# Fitting a Nanobody to a Bacterial Arsenate Reductase

## The target and its site

The target was arsenate reductase from Bacteria, an enzyme that reduces arsenate to arsenite; the sequence used may be a single domain of it.

Target sequence: MKNQILHNPRCSKSRAALELLNQREVDVAVVDYQQNPPGKDELREILRLLDKKPLEVIRVNDGLFSELGLAEDNGYSDEQWLDVLAAHPGLLERPIVIYNGKAAIGRPIENVMAIL

The binder was a nanobody, a single antibody domain that meets its target mainly through three loops, CDR1 to CDR3.

Starting design: QVQLQESGGGLVQAGGSLRLSCAASGNTSIIKSMGWYRQAPGKERELVASISRRGNTAYADSVKGRFTISRDNAKNTVYLQMNSLKPEDTAVYYCAASKYPIWVVPGYSDDLYDYWGQGTQVTVSS

Residues are numbered sequentially along each chain, not by an antibody scheme. The structures and the binding outcomes below all came from computer prediction; they are sensible estimates, and nothing was measured.

The target site combined three surfaces. A strand, Ala29 to Asp32, ran through it. Beside the strand lay a loop, Glu25 to Val28, carrying the acidic residues Glu25 and Asp27, and a helix contributed Leu18, Leu21 and Asn22. His7, Pro9, Gln35 and Asn36 completed the site. It therefore offered both greasy patches and negative charge.

In the starting design, CDR3 supplied most of the contacts, pairing its backbone with that of the target strand, while Arg54 in CDR2 formed a salt bridge with the target's Asp27.

## CDR3 beside the helix and strand

The first mutant carried the replacement Tyr100Met and was predicted to destabilize the complex severely. In the starting design, Tyr100 of CDR3 rested against the target's Asn22. With methionine there, the model settled on no reliable placement, so the new contacts cannot be read. One plausible reason is polarity: methionine lacks tyrosine's hydroxyl group and offers little to a polar asparagine. The starting design remained the best design so far.

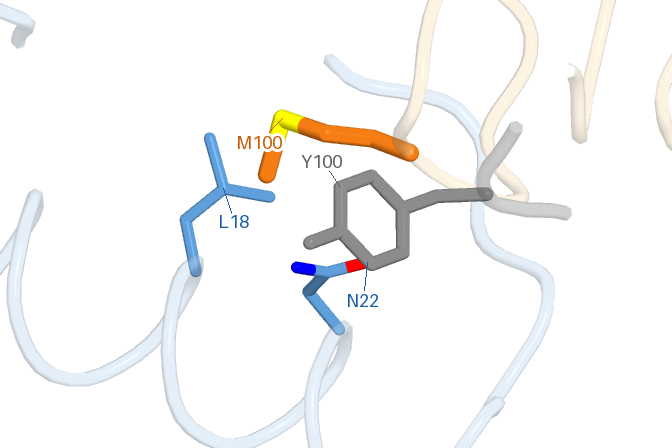
The replacement Tyr100Met near target residues Leu18 and Asn22, with the old side chain in gray, the new one in orange and the target's residues in blue. Dashes in these pictures mark polar contacts in a single prediction; the text counts only contacts that most of the models share.

The next mutant, Trp103Tyr, was predicted to bind more weakly than the starting design. Trp103 had hydrogen-bonded to the target's Asp27, lain against Val28 and Ala29, and paired its backbone with Val28 and Val30. Tyr103 kept the backbone pairing and the packing but lost the bond to Asp27, and the backbone hydrogen bond from Pro106 to the target's Asn36 disappeared too. In exchange, the binder's Lys32 and Arg53 formed salt bridges with Glu25, and Ser52 hydrogen-bonded to Asp27. Perhaps the new polar contacts did not make up for those lost. Trp103 was kept.

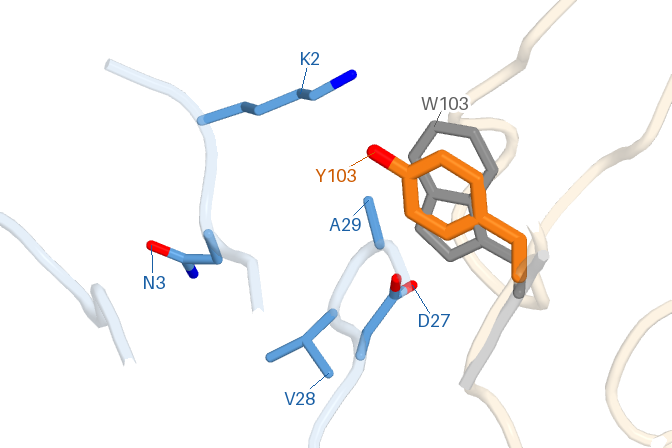
The replacement Trp103Tyr near target residues Lys2, Asn3, Asp27, Val28 and Ala29.

A third mutant tested Asp111Glu, and its predicted binding was much weaker. Asp111, late in CDR3, had made no steady contact with the target, and the mutant gave no dependable pose. Glutamate keeps the negative charge and is only slightly longer, so the contacts do not explain the size of the effect. The best design so far did not change.

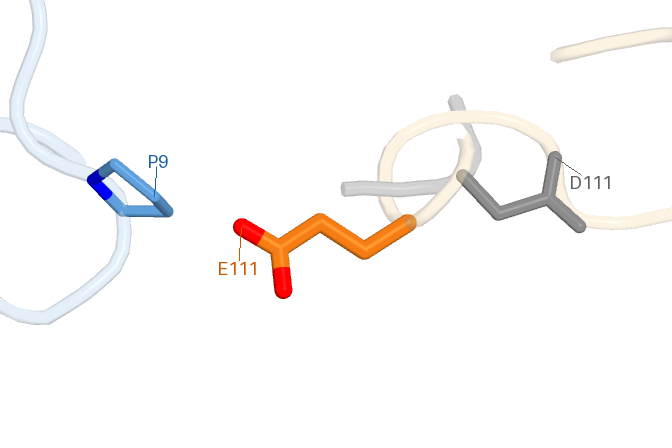
The replacement Asp111Glu near target residue Pro9.

Val104Phe came next, and it too was predicted to destabilize the complex strongly. Val104 had made only slight contact with the target's Val30, and no trustworthy position emerged for the phenylalanine. Its much larger ring may have been too bulky for this spot. Val104 stayed in place.

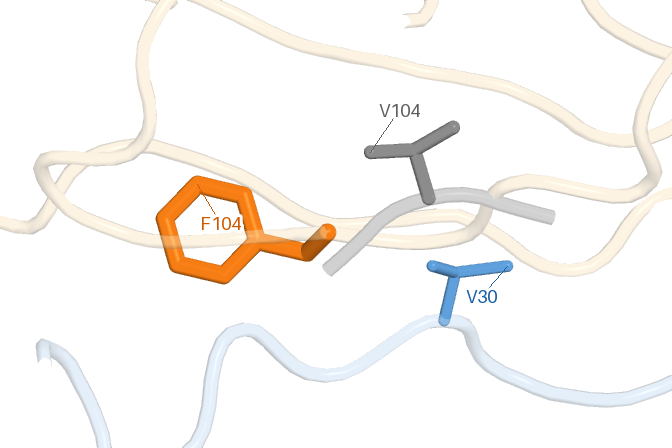
The replacement Val104Phe near target residue Val30.

The following mutant combined three replacements, Tyr100Arg, Ile102Tyr and Trp103Tyr, and was predicted to stabilize the complex by a large margin. Arg100 still lay against the target's Asn22. Ile102 had touched only Val30, whereas Tyr102 reached Leu18, Asn22, Val28 and Val30. Tyr103 again kept its backbone pairing and its packing on Val28 and Ala29, without tryptophan's bond to Asp27.

Elsewhere, Lys32 gained a salt bridge with Glu25, and Ser52 and Asn56 gained hydrogen bonds to Asp27. Arg54 lost its salt bridge with Asp27, Pro101 its packing on Asp27, and Leu112 its packing on Leu18. The broader contact of an aromatic residue at 102 may have helped, but the three changes were not separated. Trp103Tyr alone had been predicted to weaken binding, so the gain depended on its company. All three replacements were carried forward into the new best design so far.

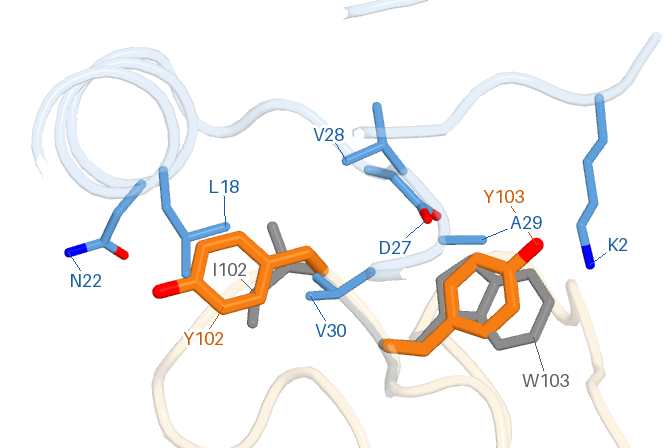
The replacements Trp103Tyr and Ile102Tyr near target residues Lys2, Leu18, Asn22, Asp27, Val28, Ala29 and Val30.

## CDR2 beside Asp27

Attention moved to CDR2 with the mutant Ser52His, for which predicted binding was far weaker. Ser52 had hydrogen-bonded to the target's Asp27, and the histidine could not be placed with confidence. Histidine can also form hydrogen bonds, so its greater size is the likelier difficulty. Ser52 was retained.

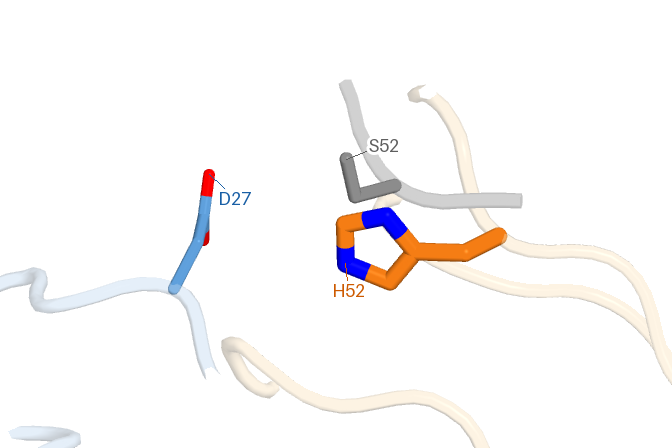
The replacement Ser52His near target residue Asp27.

## CDR3 along the loop and strand

Another triple mutant joined Pro101Gly, Tyr102Leu and Tyr108Gly, and the model predicted a severe loss of stability. Pro101 had packed on the target's Asn22, Glu25 and Val26, and Tyr102 on Leu18, Asn22, Val28 and Val30. Tyr108 had hydrogen-bonded to His7 and covered His7, Pro9, Val30 and Asp32. None of the new residues received a dependable position. Both glycines removed a side chain and leucine removed a ring, so lost contact surface is a reasonable suspect, though no single change can be blamed. None was adopted.

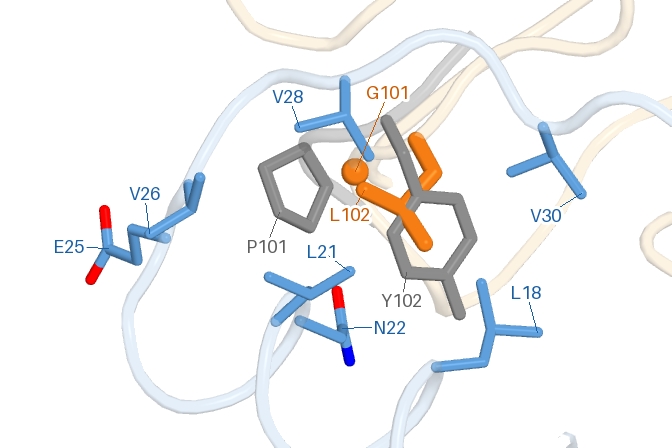
The replacements Tyr102Leu and Pro101Gly near target residues Leu18, Leu21, Asn22, Glu25, Val26, Val28 and Val30.

The mutant Pro101Arg was predicted to bind much more weakly than the best design so far. This may surprise, because Arg101 formed salt bridges with both Glu25 and Asp27, and its backbone hydrogen-bonded to Asn22. But proline's packing on Asn22 and Val26 was gone, as were the salt bridge from Lys32 to Glu25 and the hydrogen bond from Asn56 to Asp27. Arg54 did gain packing on Asp27. A charged side chain may simply suit Val26 less well than nonpolar proline does. Pro101 was kept.

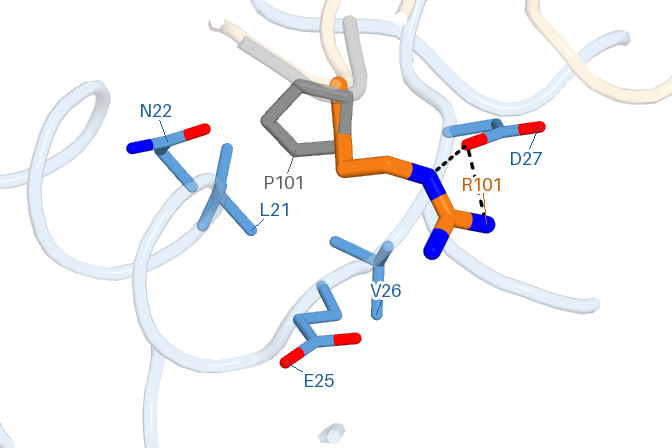
The replacement Pro101Arg near target residues Leu21, Asn22, Glu25, Val26 and Asp27.

Tyr103Lys, Pro106Leu and Ser109Ile were then introduced together, and the complex was predicted to be greatly destabilized. Tyr103 had paired with the strand and packed on Val28 and Ala29, Pro106 had made a backbone hydrogen bond to Asn36, and Ser109 had only grazed Asp32. No confident arrangement was found for the replacements. Lysine does lack the aromatic ring that had covered Val28 and Ala29, but the share of each change is unknown. All three were set aside.

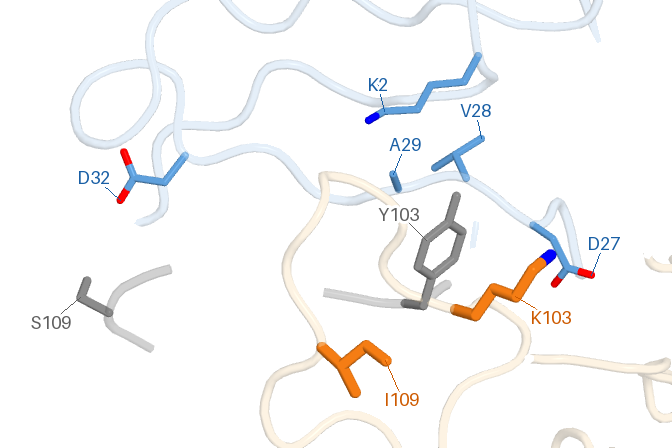
The replacements Tyr103Lys and Ser109Ile near target residues Lys2, Asp27, Val28, Ala29 and Asp32.

Position 103 was next changed on its own, as Tyr103Met, and predicted binding again fell sharply. The methionine had no reliable pose to compare with tyrosine's backbone pairing and its packing on Val28 and Ala29. Methionine is nonpolar but not aromatic, which hints that greasiness alone was not enough here. Tyr103 remained.

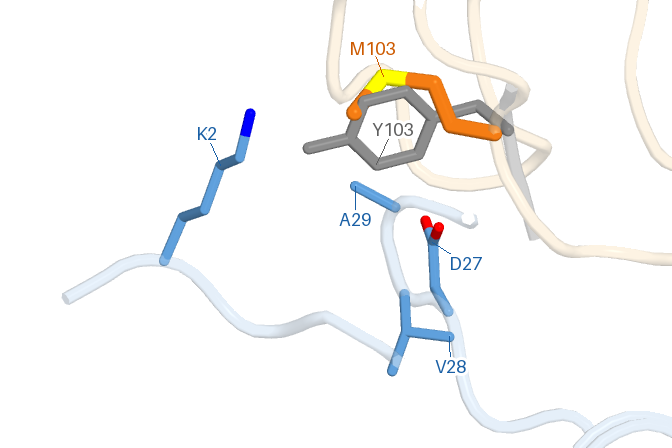
The replacement Tyr103Met near target residues Lys2, Asp27, Val28 and Ala29.

A further mutant brought together Pro101Arg, Gly107Phe and Tyr108Thr; it was predicted to be far less stable. Arg101 formed a salt bridge with Asp27 and touched Glu25, but again lost proline's packing on Asn22 and Val26. Phe107 packed on Gln35, where glycine had barely met Gln35 and Asn36. Thr108 kept only faint contact with Val30 and Asp32, giving up the hydrogen bond to His7. The losses at Lys32 and Asn56 recurred, as did the gain at Arg54. Pro101Arg alone had already been predicted to be very harmful, so the effects of the other two cannot be judged. The best design so far stood.

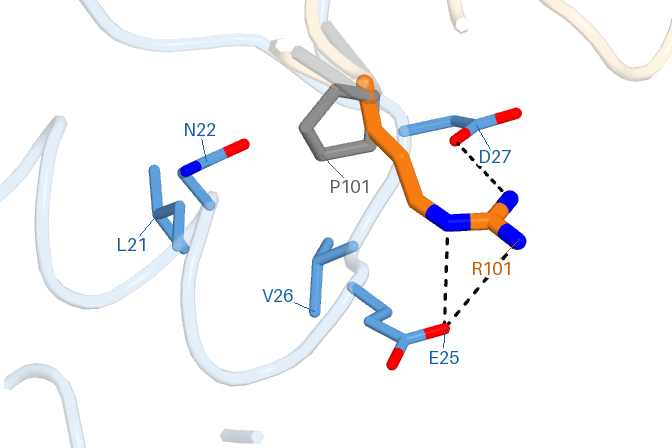
The replacement Pro101Arg, from the mutant that also carried Gly107Phe and Tyr108Thr, near target residues Leu21, Asn22, Glu25, Val26 and Asp27.

## CDR2 and the end of CDR3

Ser52Glu, Arg54Val and Leu112Val formed the next mutant, which was predicted to bind very much more weakly. Ser52 had hydrogen-bonded to Asp27, Arg54 had made slight contact with the same residue, and Leu112 had brushed Val30. The model gave no firm placement for any replacement. Adding a negative charge and removing a positive one near acidic Asp27 could plausibly cause repulsion, but the three effects were not isolated. The previous residues were retained.

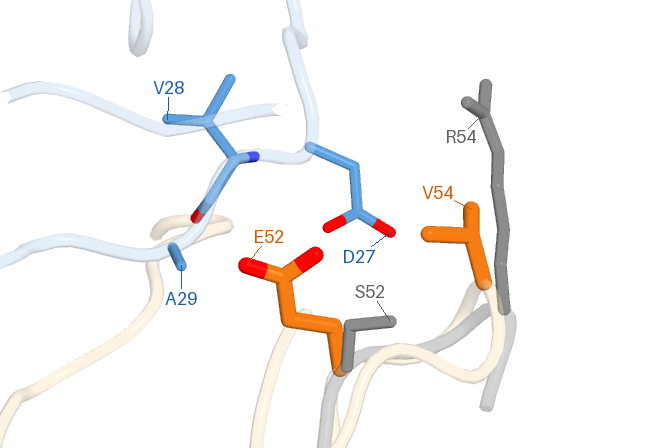
The replacements Ser52Glu and Arg54Val near target residues Asp27, Val28 and Ala29, with the mutant laid onto the earlier design's pose.

## CDR3 around Val30, Val28 and Val26

With Val104Ile, the complex was predicted to be more stable than the best design so far. Ile104 touched the target's Val30 as lightly as valine had, and no other contact changed, so the contacts barely account for the gain. Isoleucine is slightly larger and equally nonpolar, which may suit a valine neighbor. Ile104 was carried forward.

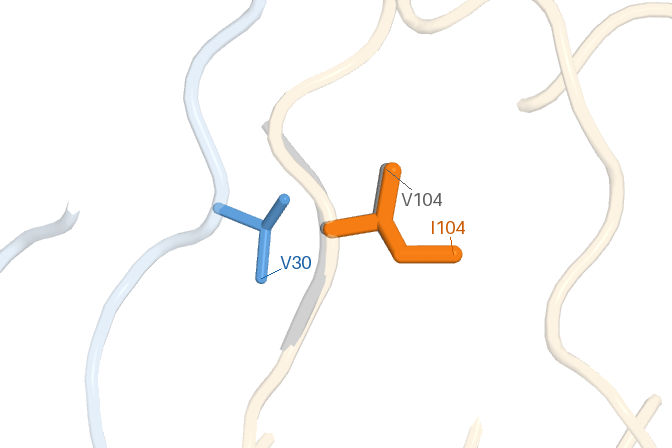
The replacement Val104Ile near target residue Val30.

The mutant Tyr103Trp restored the starting design's residue in this new setting, and predicted binding became much weaker. Trp103 kept the backbone pairing with Val28 and Val30 and the packing on Val28 and Ala29. Around it, Ser52 and Asn56 lost their hydrogen bonds to Asp27, while Arg53 bonded to Glu25 through both a salt bridge and a hydrogen bond to its backbone, and Arg54 regained a salt bridge with Asp27. This trade of contacts does not clearly explain so large a drop. Tyr103 was kept.

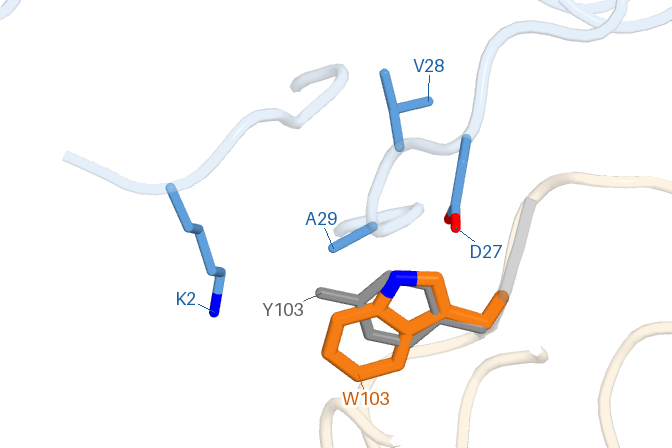
The replacement Tyr103Trp near target residues Lys2, Asp27, Val28 and Ala29.

Pro101Lys was also tried on the best design so far, and it was predicted to weaken binding. Lys101 touched only Glu25, losing proline's packing on Asn22 and Val26. As with arginine, a charged chain may be a poor partner for Val26. Pro101 stayed.

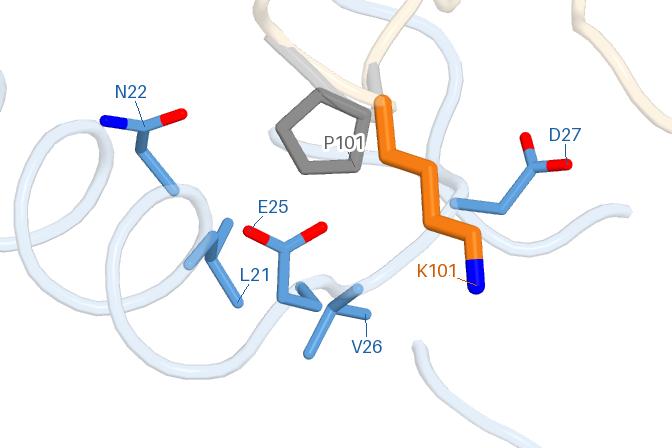
The replacement Pro101Lys near target residues Leu21, Asn22, Glu25, Val26 and Asp27.

The best design overall was therefore the one completed by Val104Ile. It differed from the starting design by Tyr100Arg, Ile102Tyr, Trp103Tyr and Val104Ile, and its predicted binding was far stronger.

Final design: QVQLQESGGGLVQAGGSLRLSCAASGNTSIIKSMGWYRQAPGKERELVASISRRGNTAYADSVKGRFTISRDNAKNTVYLQMNSLKPEDTAVYYCAASKRPYYIVPGYSDDLYDYWGQGTQVTVSS

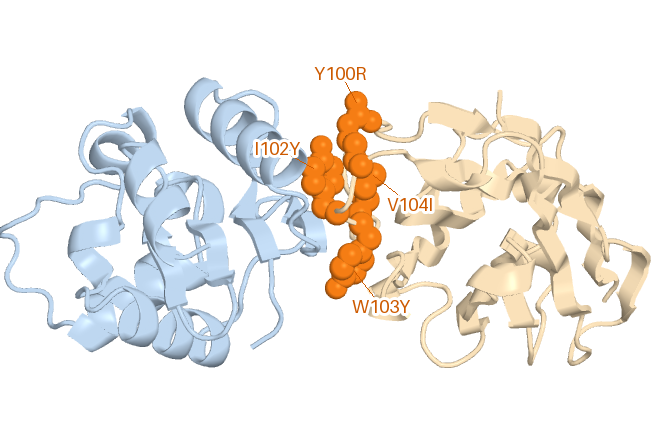
The whole final complex, with the target in pale blue, the binder in pale orange and the side chains that differ from the starting design as orange spheres.

## What this target wants from a binder

The predictions favor a CDR3 that pairs its backbone with the target strand, through positions 103 and 105, and covers the nearby greasy surface. Position 103 favored tyrosine once Arg100 and Tyr102 were present, although tryptophan was preferred in the starting design; the choice depended on its neighbors. Tyrosine at 102 and arginine at 100 arrived together, so their separate value is unproven, but methionine at 100 was clearly disfavored.

Position 101 favored compact, nonpolar proline over arginine or lysine, even though the loop beside it is acidic. Position 104 favored isoleucine over valine, while phenylalanine was disfavored in the starting design. Tyr108, which reached His7, is worth keeping, though it was changed only alongside other residues.

Near Asp27, the predictions favor the small, polar Ser52 over histidine, and it is prudent to avoid adding negative charge there, a point seen only in combination. Asp111 also seems best left alone, for reasons the contacts do not reveal. The broader lesson is that a new salt bridge was no guarantee of stronger predicted binding when it cost well-fitted packing or hydrogen bonds elsewhere.